# Reading a minibinder's interface with a Rhizobium DUF596 protein

The target, a DUF596 domain-containing protein from Rhizobium: MKKQWEEIVELSEFWAFNGLWMFIRDEYKNFSEARKVFLGIVEELLAHGRIKLSKRGALLESSVIEQISLLEQALPVDRREMVFGSAAASSSLPGQIEDFDQMAEDAKIAEESLWFFREECPAGVVWIRDDGSEEWT

The starting 72-residue minibinder: MSEEEKEKERKEKKNPKIIPRYTSQLVSLINIFEETKSEGKLTKENAEVIKAGMKFAIKGLDKVFEEIEEEQ

Co-folded model of the target and the binder:
């Protein structure tokens, strides 16, 4: 795993997917790039047995490839699909420089991160410790 | 260096990023709730989602506070 990705994982370890998304967005301002990074990190964590995916209190039993495909199909391809619309309407103003305003940027990231609590999100994360014990988020 | 000292260094490296992320998330979610309500777009479903986001931000900060108490 890339060193930058390992640093993001360390900040996110033992916490829900919304935290992972927010720390990725702190480092990757382009939405499409952040989406690819999220899927890449999750794929590596699954492949190395560091996480499992869950739904409604049960671990998913499908293969790593199938679980990543499930996430990729569900994860919004652009910000408009990820948010409620209020902040999206605000961020759609042409020529605005609010992208440099940290509070405005934090609000965008916070609203995006709520997607992981919506029914459209197909899975949550379970972290696997070195001794095999599980941290359910 | 002991395992205890290594753990303390990891927390000191991580907490300066974790604390402001989750405190900023709480402020942002309060503002998102108020804006959504004022625009007449608040529903039961999106209110519960915003509440879940706030709950998880609080839990994130609680983990940091627990770690501080253990070091005393």

Two binder helices faced a site combining nonpolar target residues (L11, W15, M22, F23, A110, L114, F117) with charged ones (D26, D106, R118). All structures and binding outcomes here were predicted, and none were measured.

Each trial altered the template, meaning the best design so far. Swapped residues are always the binder's, and the partners they touch are the target's.

## 1. S24→I/G53→A/G60→V

S24 hydrogen-bonded to target D106, G53 grazed L114 and F117, and G60 grazed W15. Predicted binding was better than at the start, making this the template. I24 now rested on D106, A53 on F117 and V60 on W15, although binder F56 lost T137. Replacing the glycines may have filled gaps and steadied helix 2, but no swap was tested alone.

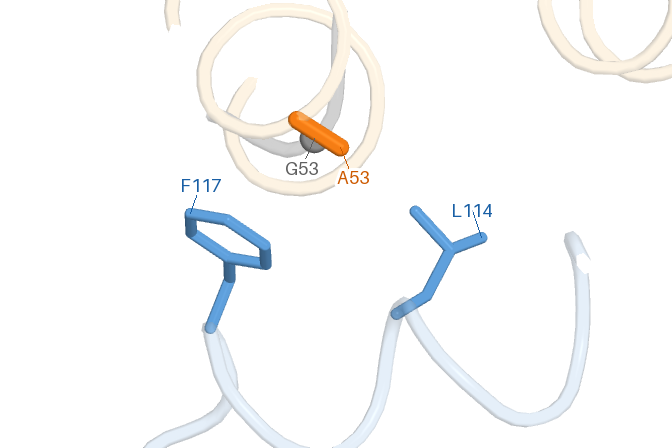
G53→A beside target L114 and F117, with the old side chain gray, the new orange and target residues blue. In every panel, a dashed line is a polar contact in that particular model; the text goes by what most predictions agree on, which may be fewer bonds.

## 2. K14→E/I18→S/F56→L

K14 lay against target E10 and L11, I18 brushed L11 and F23, and F56 covered W15, A16 and F117. Modelled binding deteriorated sharply, with no reliable placement of the binder. Losing the aromatic ring or putting an acid near E10 could have contributed.

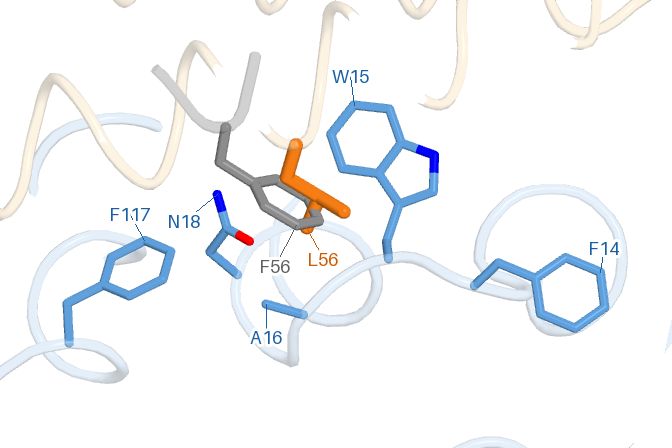
F56→L among target W15, A16, N18 and F117.

## 3. S28→H/K41→H/V60→D

S28 skimmed target D106, A107 and A110, loop residue K41 met Q96, and V60 met W15. The variant was dropped, being expected to bind far worse. No dependable complex emerged, perhaps because aspartate brought charge against W15's ring.

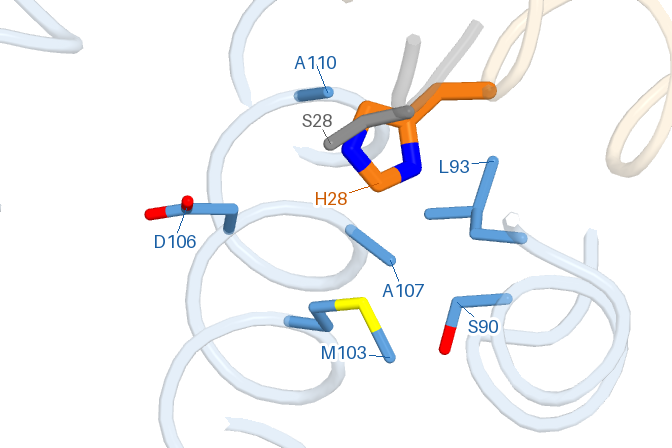
S28→H near target D106, A107 and A110.

## 4. S38→A/K51→I/A53→G

S38 and K51 had no lasting partners, while A53 touched target F117. Against the template, the prediction was far worse, and the binder's position was uncertain. Glycine may have cost packing, but the starting design had docked with G53, so the contacts leave this partly unexplained.

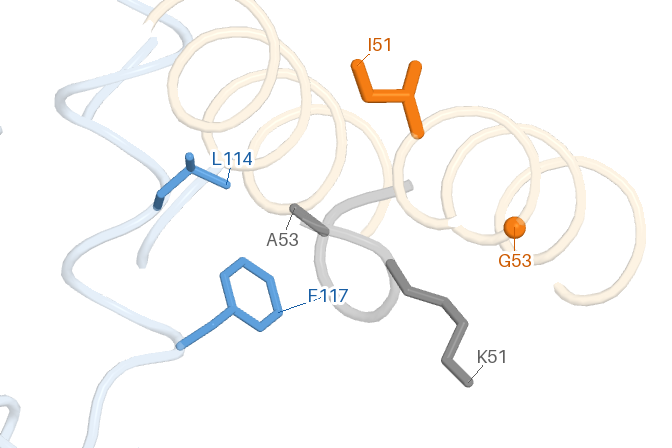
A53→G/K51→I laid onto the template's pose, with target L114 and F117.

## 5. E39→K/V49→I

E39 sat near the like-charged target D99, and V49 contacted L114, F117 and R118. Predicted binding improved, and both swaps entered the template. K39 only brushed A87, I49 lay against L114 and R118, and binder K14 lost its packing with L11. Relieved repulsion, a fuller nonpolar fit or both may have helped.

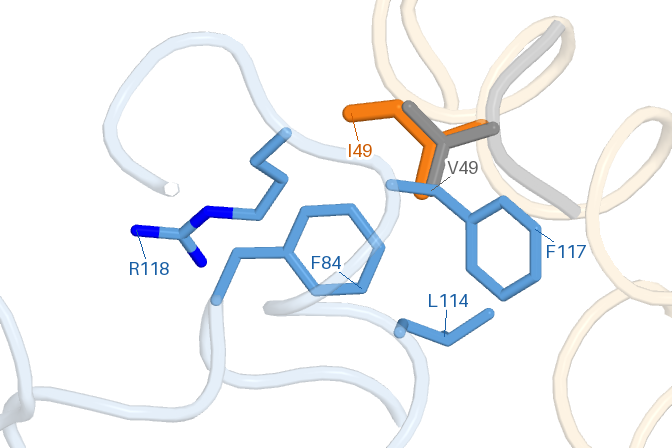
V49→I with target F84, L114, F117 and R118.

## 6. K17→A/R21→K/I49→Y

K17 touched target L11, R21 lay across M22 and F23 with a salt bridge to D26, and I49 met L114 and R118. This variant was discarded for far worse computed binding, with no trustworthy arrangement. Lysine keeps arginine's charge but may have lacked its reach, and tyrosine may have been too bulky.

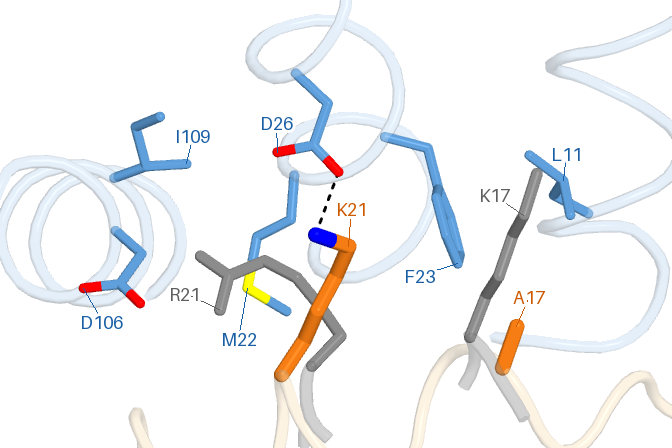
R21→K/K17→A with target L11, M22, F23 and D26.

## 7. Q25→H/E35→I/N46→I

Q25 contacted target M22 and A110 and hydrogen-bonded to S113. E35 grazed A87 and A88, and N46 met F84. The prediction came out far worse, leaving the docking unresolved. A rigid histidine ring possibly fitted poorly where flexible glutamine had lain.

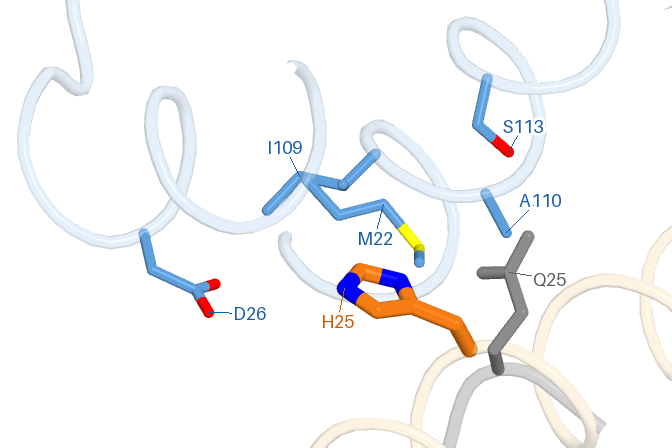
Q25→H laid onto the template's pose, near target M22, A110 and S113.

## 8. K39→R/I49→Y/A53→I

K39 brushed target A87, I49 met L114 and R118, and A53 met F117. Modelled binding fell steeply. Y49 and I53 both reached L114 and F117, and Y49 hydrogen-bonded to R118. However, the binder shifted, separating its K17, L29 and I32 from target L11, L114 and A110, respectively. Extra bulk on helix 2 probably displaced helix 1.

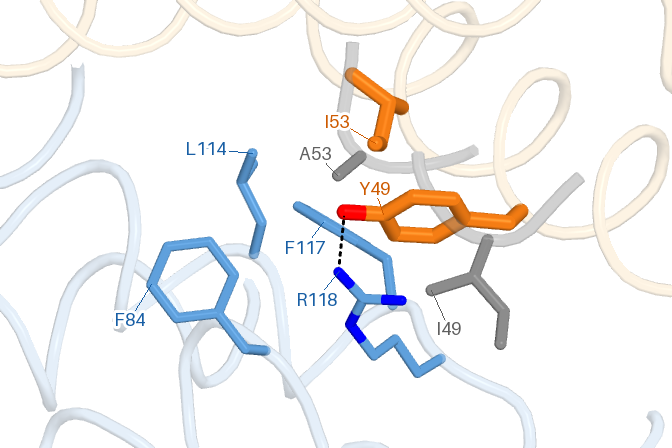
I49→Y/A53→I against target F84, L114, F117 and R118.

## 9. I24→L/I50→W

I24 rested on target D106, and I50 on F84 and L114. The variant was set aside, predicted to bind far worse. L24 scarcely reached D106, W50 kept only L114, and the shifted binder's F56 lost A16. Tryptophan may have been too large for this space.

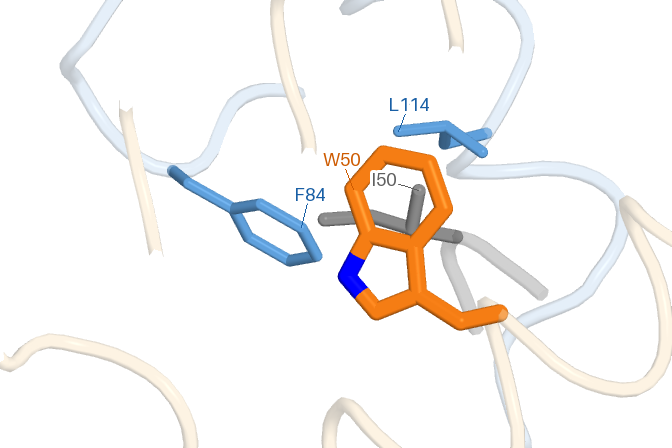
I50→W beside target F84 and L114.

## 10. E34→D/T36→K/F56→D

E34 and T36 lacked steady partners, whereas F56 touched target W15, A16, N18 and F117. Computed binding was far worse than the template's, without a credible docking. Replacing a ring between aromatic partners with a small acid was the likeliest cause.

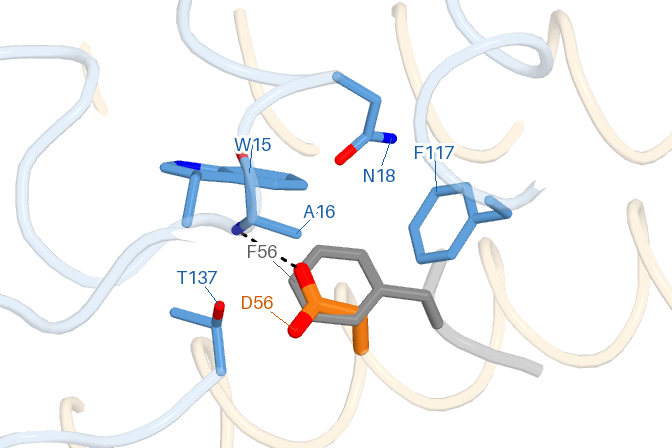
F56→D among target W15, A16, N18 and F117.

## 11. K14→Y/L29→F/K41→T

K14 skimmed target E10, L11 and E13, L29 met L114, and K41 now had no regular partner. Expected binding deteriorated greatly. The binder moved, with Y14 disengaged, F29 on A110 and L114, and T41 grazing Q96. The larger ring at 29 may have wedged it out of position.

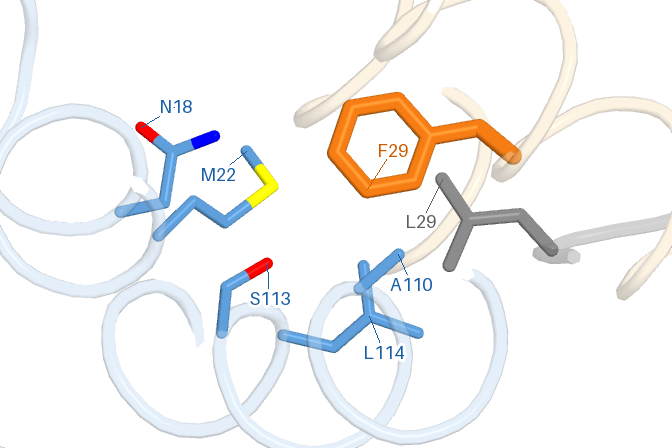
L29→F near target M22, A110 and L114.

## 12. R21→L/E35→L

R21 touched target M22 and F23 and paired with D26, while E35 grazed A87 and A88. The variant was dropped for far poorer predicted binding. L21 retained both nonpolar partners, and L35 had none. The missing salt bridge was the most plausible cause.

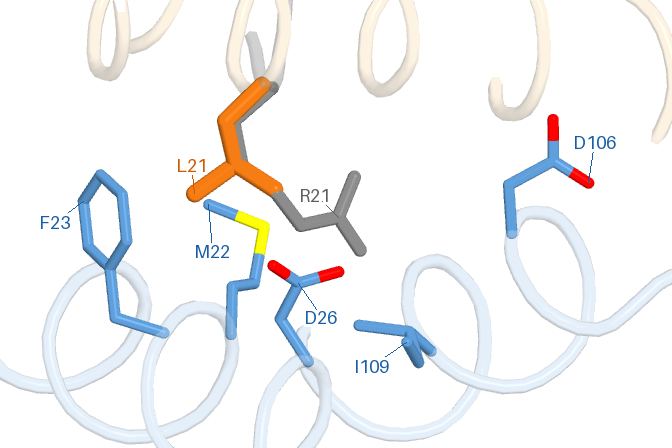
R21→L with target M22, F23, D26 and D106.

## 13. R21→L/K39→E/K59→M

R21 again began on target M22, F23 and D26, with K39 brushing A87 and K59 brushing T137. The modelled result was far worse. L21 held M22 and F23, while E39 and M59 made no lasting contact. This again pointed to arginine's charge, though the accompanying swaps prevented proof.

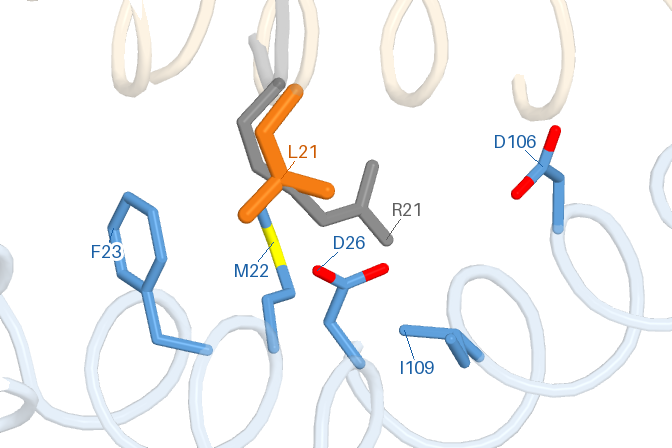
R21→L beside target M22, F23, D26 and I109.

## 14. Y22→V/N46→Y/K63→V

Y22 leaned on target M22, N46 on F84 and K63 on W15. Predicted binding declined sharply. Neither valine kept a partner, and the binder shifted, with Y46 meeting L114 and its K59 pairing with E135. Those gains apparently could not offset the shortened side chains.

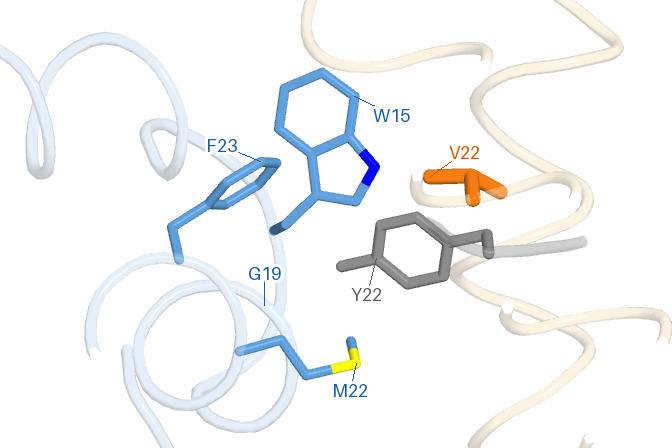
Y22→V near target W15, G19, M22 and F23.

## 15. R21→V/I49→W/F56→Y

R21 engaged target M22, F23 and D26, I49 met L114 and R118, and F56 covered W15, A16, N18 and F117. The variant was rejected, with far weaker computed binding. V21 kept only M22, W49 met F117 and R118, and Y56 hydrogen-bonded to A16's backbone. The binder moved, and its I32 and I50 lost packing. Lost charge at 21 and bulk at 49 probably outweighed the new bond.

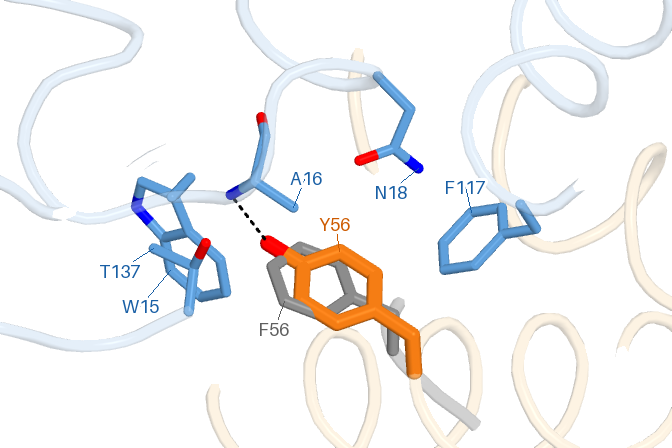
F56→Y among target W15, A16, N18 and F117.

## 16. Q25→I/S28→W/A53→F

Q25 contacted target M22, A110 and S113, S28 skimmed D106, A107 and A110, and A53 met F117. The prediction was far worse, with no convincing placement. Large rings replacing two small side chains likely crowded the interface.

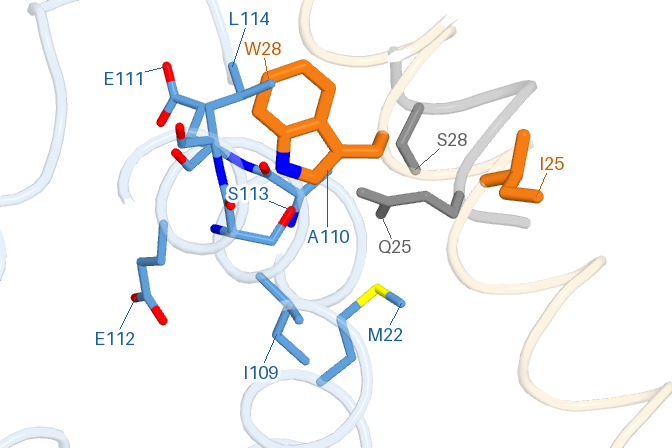
S28→W/Q25→I laid onto the template's pose, near target M22, A110 and S113.

## 17. K14→E/R21→E

K14 lightly touched target E10, L11 and E13, and R21 engaged M22, F23 and D26. Expected binding worsened greatly, and no reliable complex emerged. Both swaps put acids near target acids, suggesting repulsion.

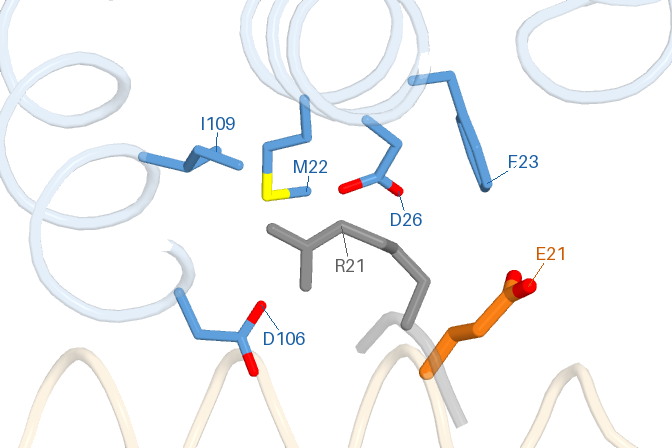
R21→E laid onto the template's pose, with target M22, F23, D26 and D106.

## 18. P16→A/Q25→S/A52→S

P16 had no steady partner, Q25 touched target M22 and A110 and hydrogen-bonded to S113, and A52 met F117. This variant was kept, being predicted to bind better. Binder A16 remained free, S25 kept only M22, and S52 stayed on F117. Binder R10 gained a salt bridge to target E10, K14 settled against E10, and L29 reached A110. Removing proline may have regularized helix 1, and a smaller residue at 25 may have allowed a closer approach.

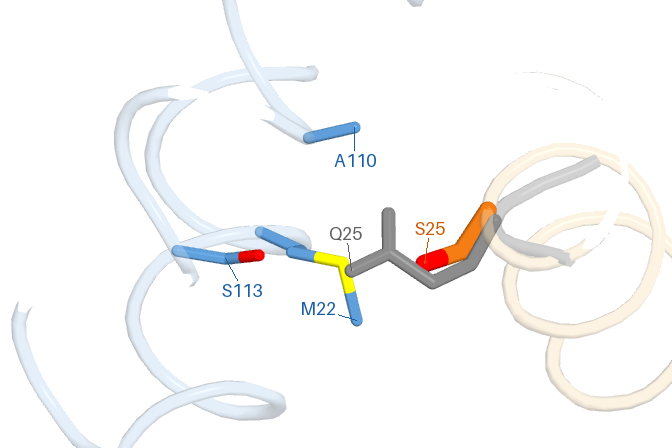
Q25→S beside target M22, A110 and S113.

## What this target wants

The best design combined trials 1, 5 and 18 and was predicted to bind far better than the start, with a confidently modelled interface.

Its sequence: MSEEEKEKERKEKKNAKIIPRYTISLVSLINIFEETKSKGKLTKENAEIIKSAMKFAIKVLDKVFEEIEEEQ

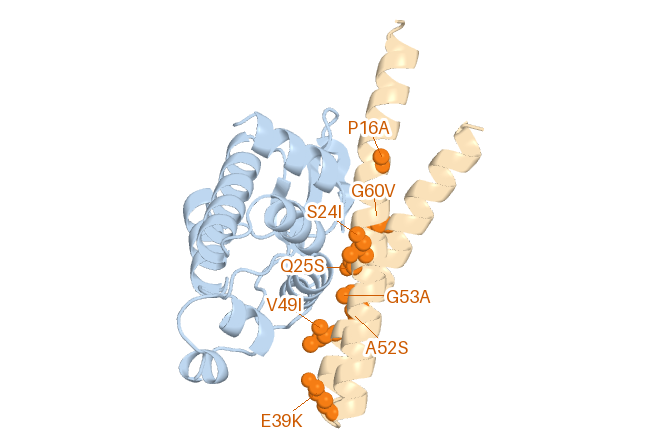
The final complex, with the target pale blue, the binder pale orange and side chains differing from the start as orange spheres.

Because swaps always came in groups, preferences at single positions remain inferences. On binder helix 1, the predictions favored arginine at 21, whose long chain lay over target M22 and F23 while its charged tip paired with D26 and D106. Binder Y22, I24, L29 and I32 supplied packing, serines suited 25 and 28, and basic R10, K14 and K17 faced target E10 and L11.

On helix 2, they favored medium nonpolar residues at 49 and 50 against target L114, small ones at 52 and 53 against F117, and phenylalanine at 56 between W15 and F117. Binder V60 and K63 also covered W15.

The predictions argued against replacing R21, shortening Y22 and K63, placing acids at 14, 56 or 60, and putting large rings at 28, 29, 49, 50 or 53. They favored a close fit of both helices over extra contacts that shifted the binder.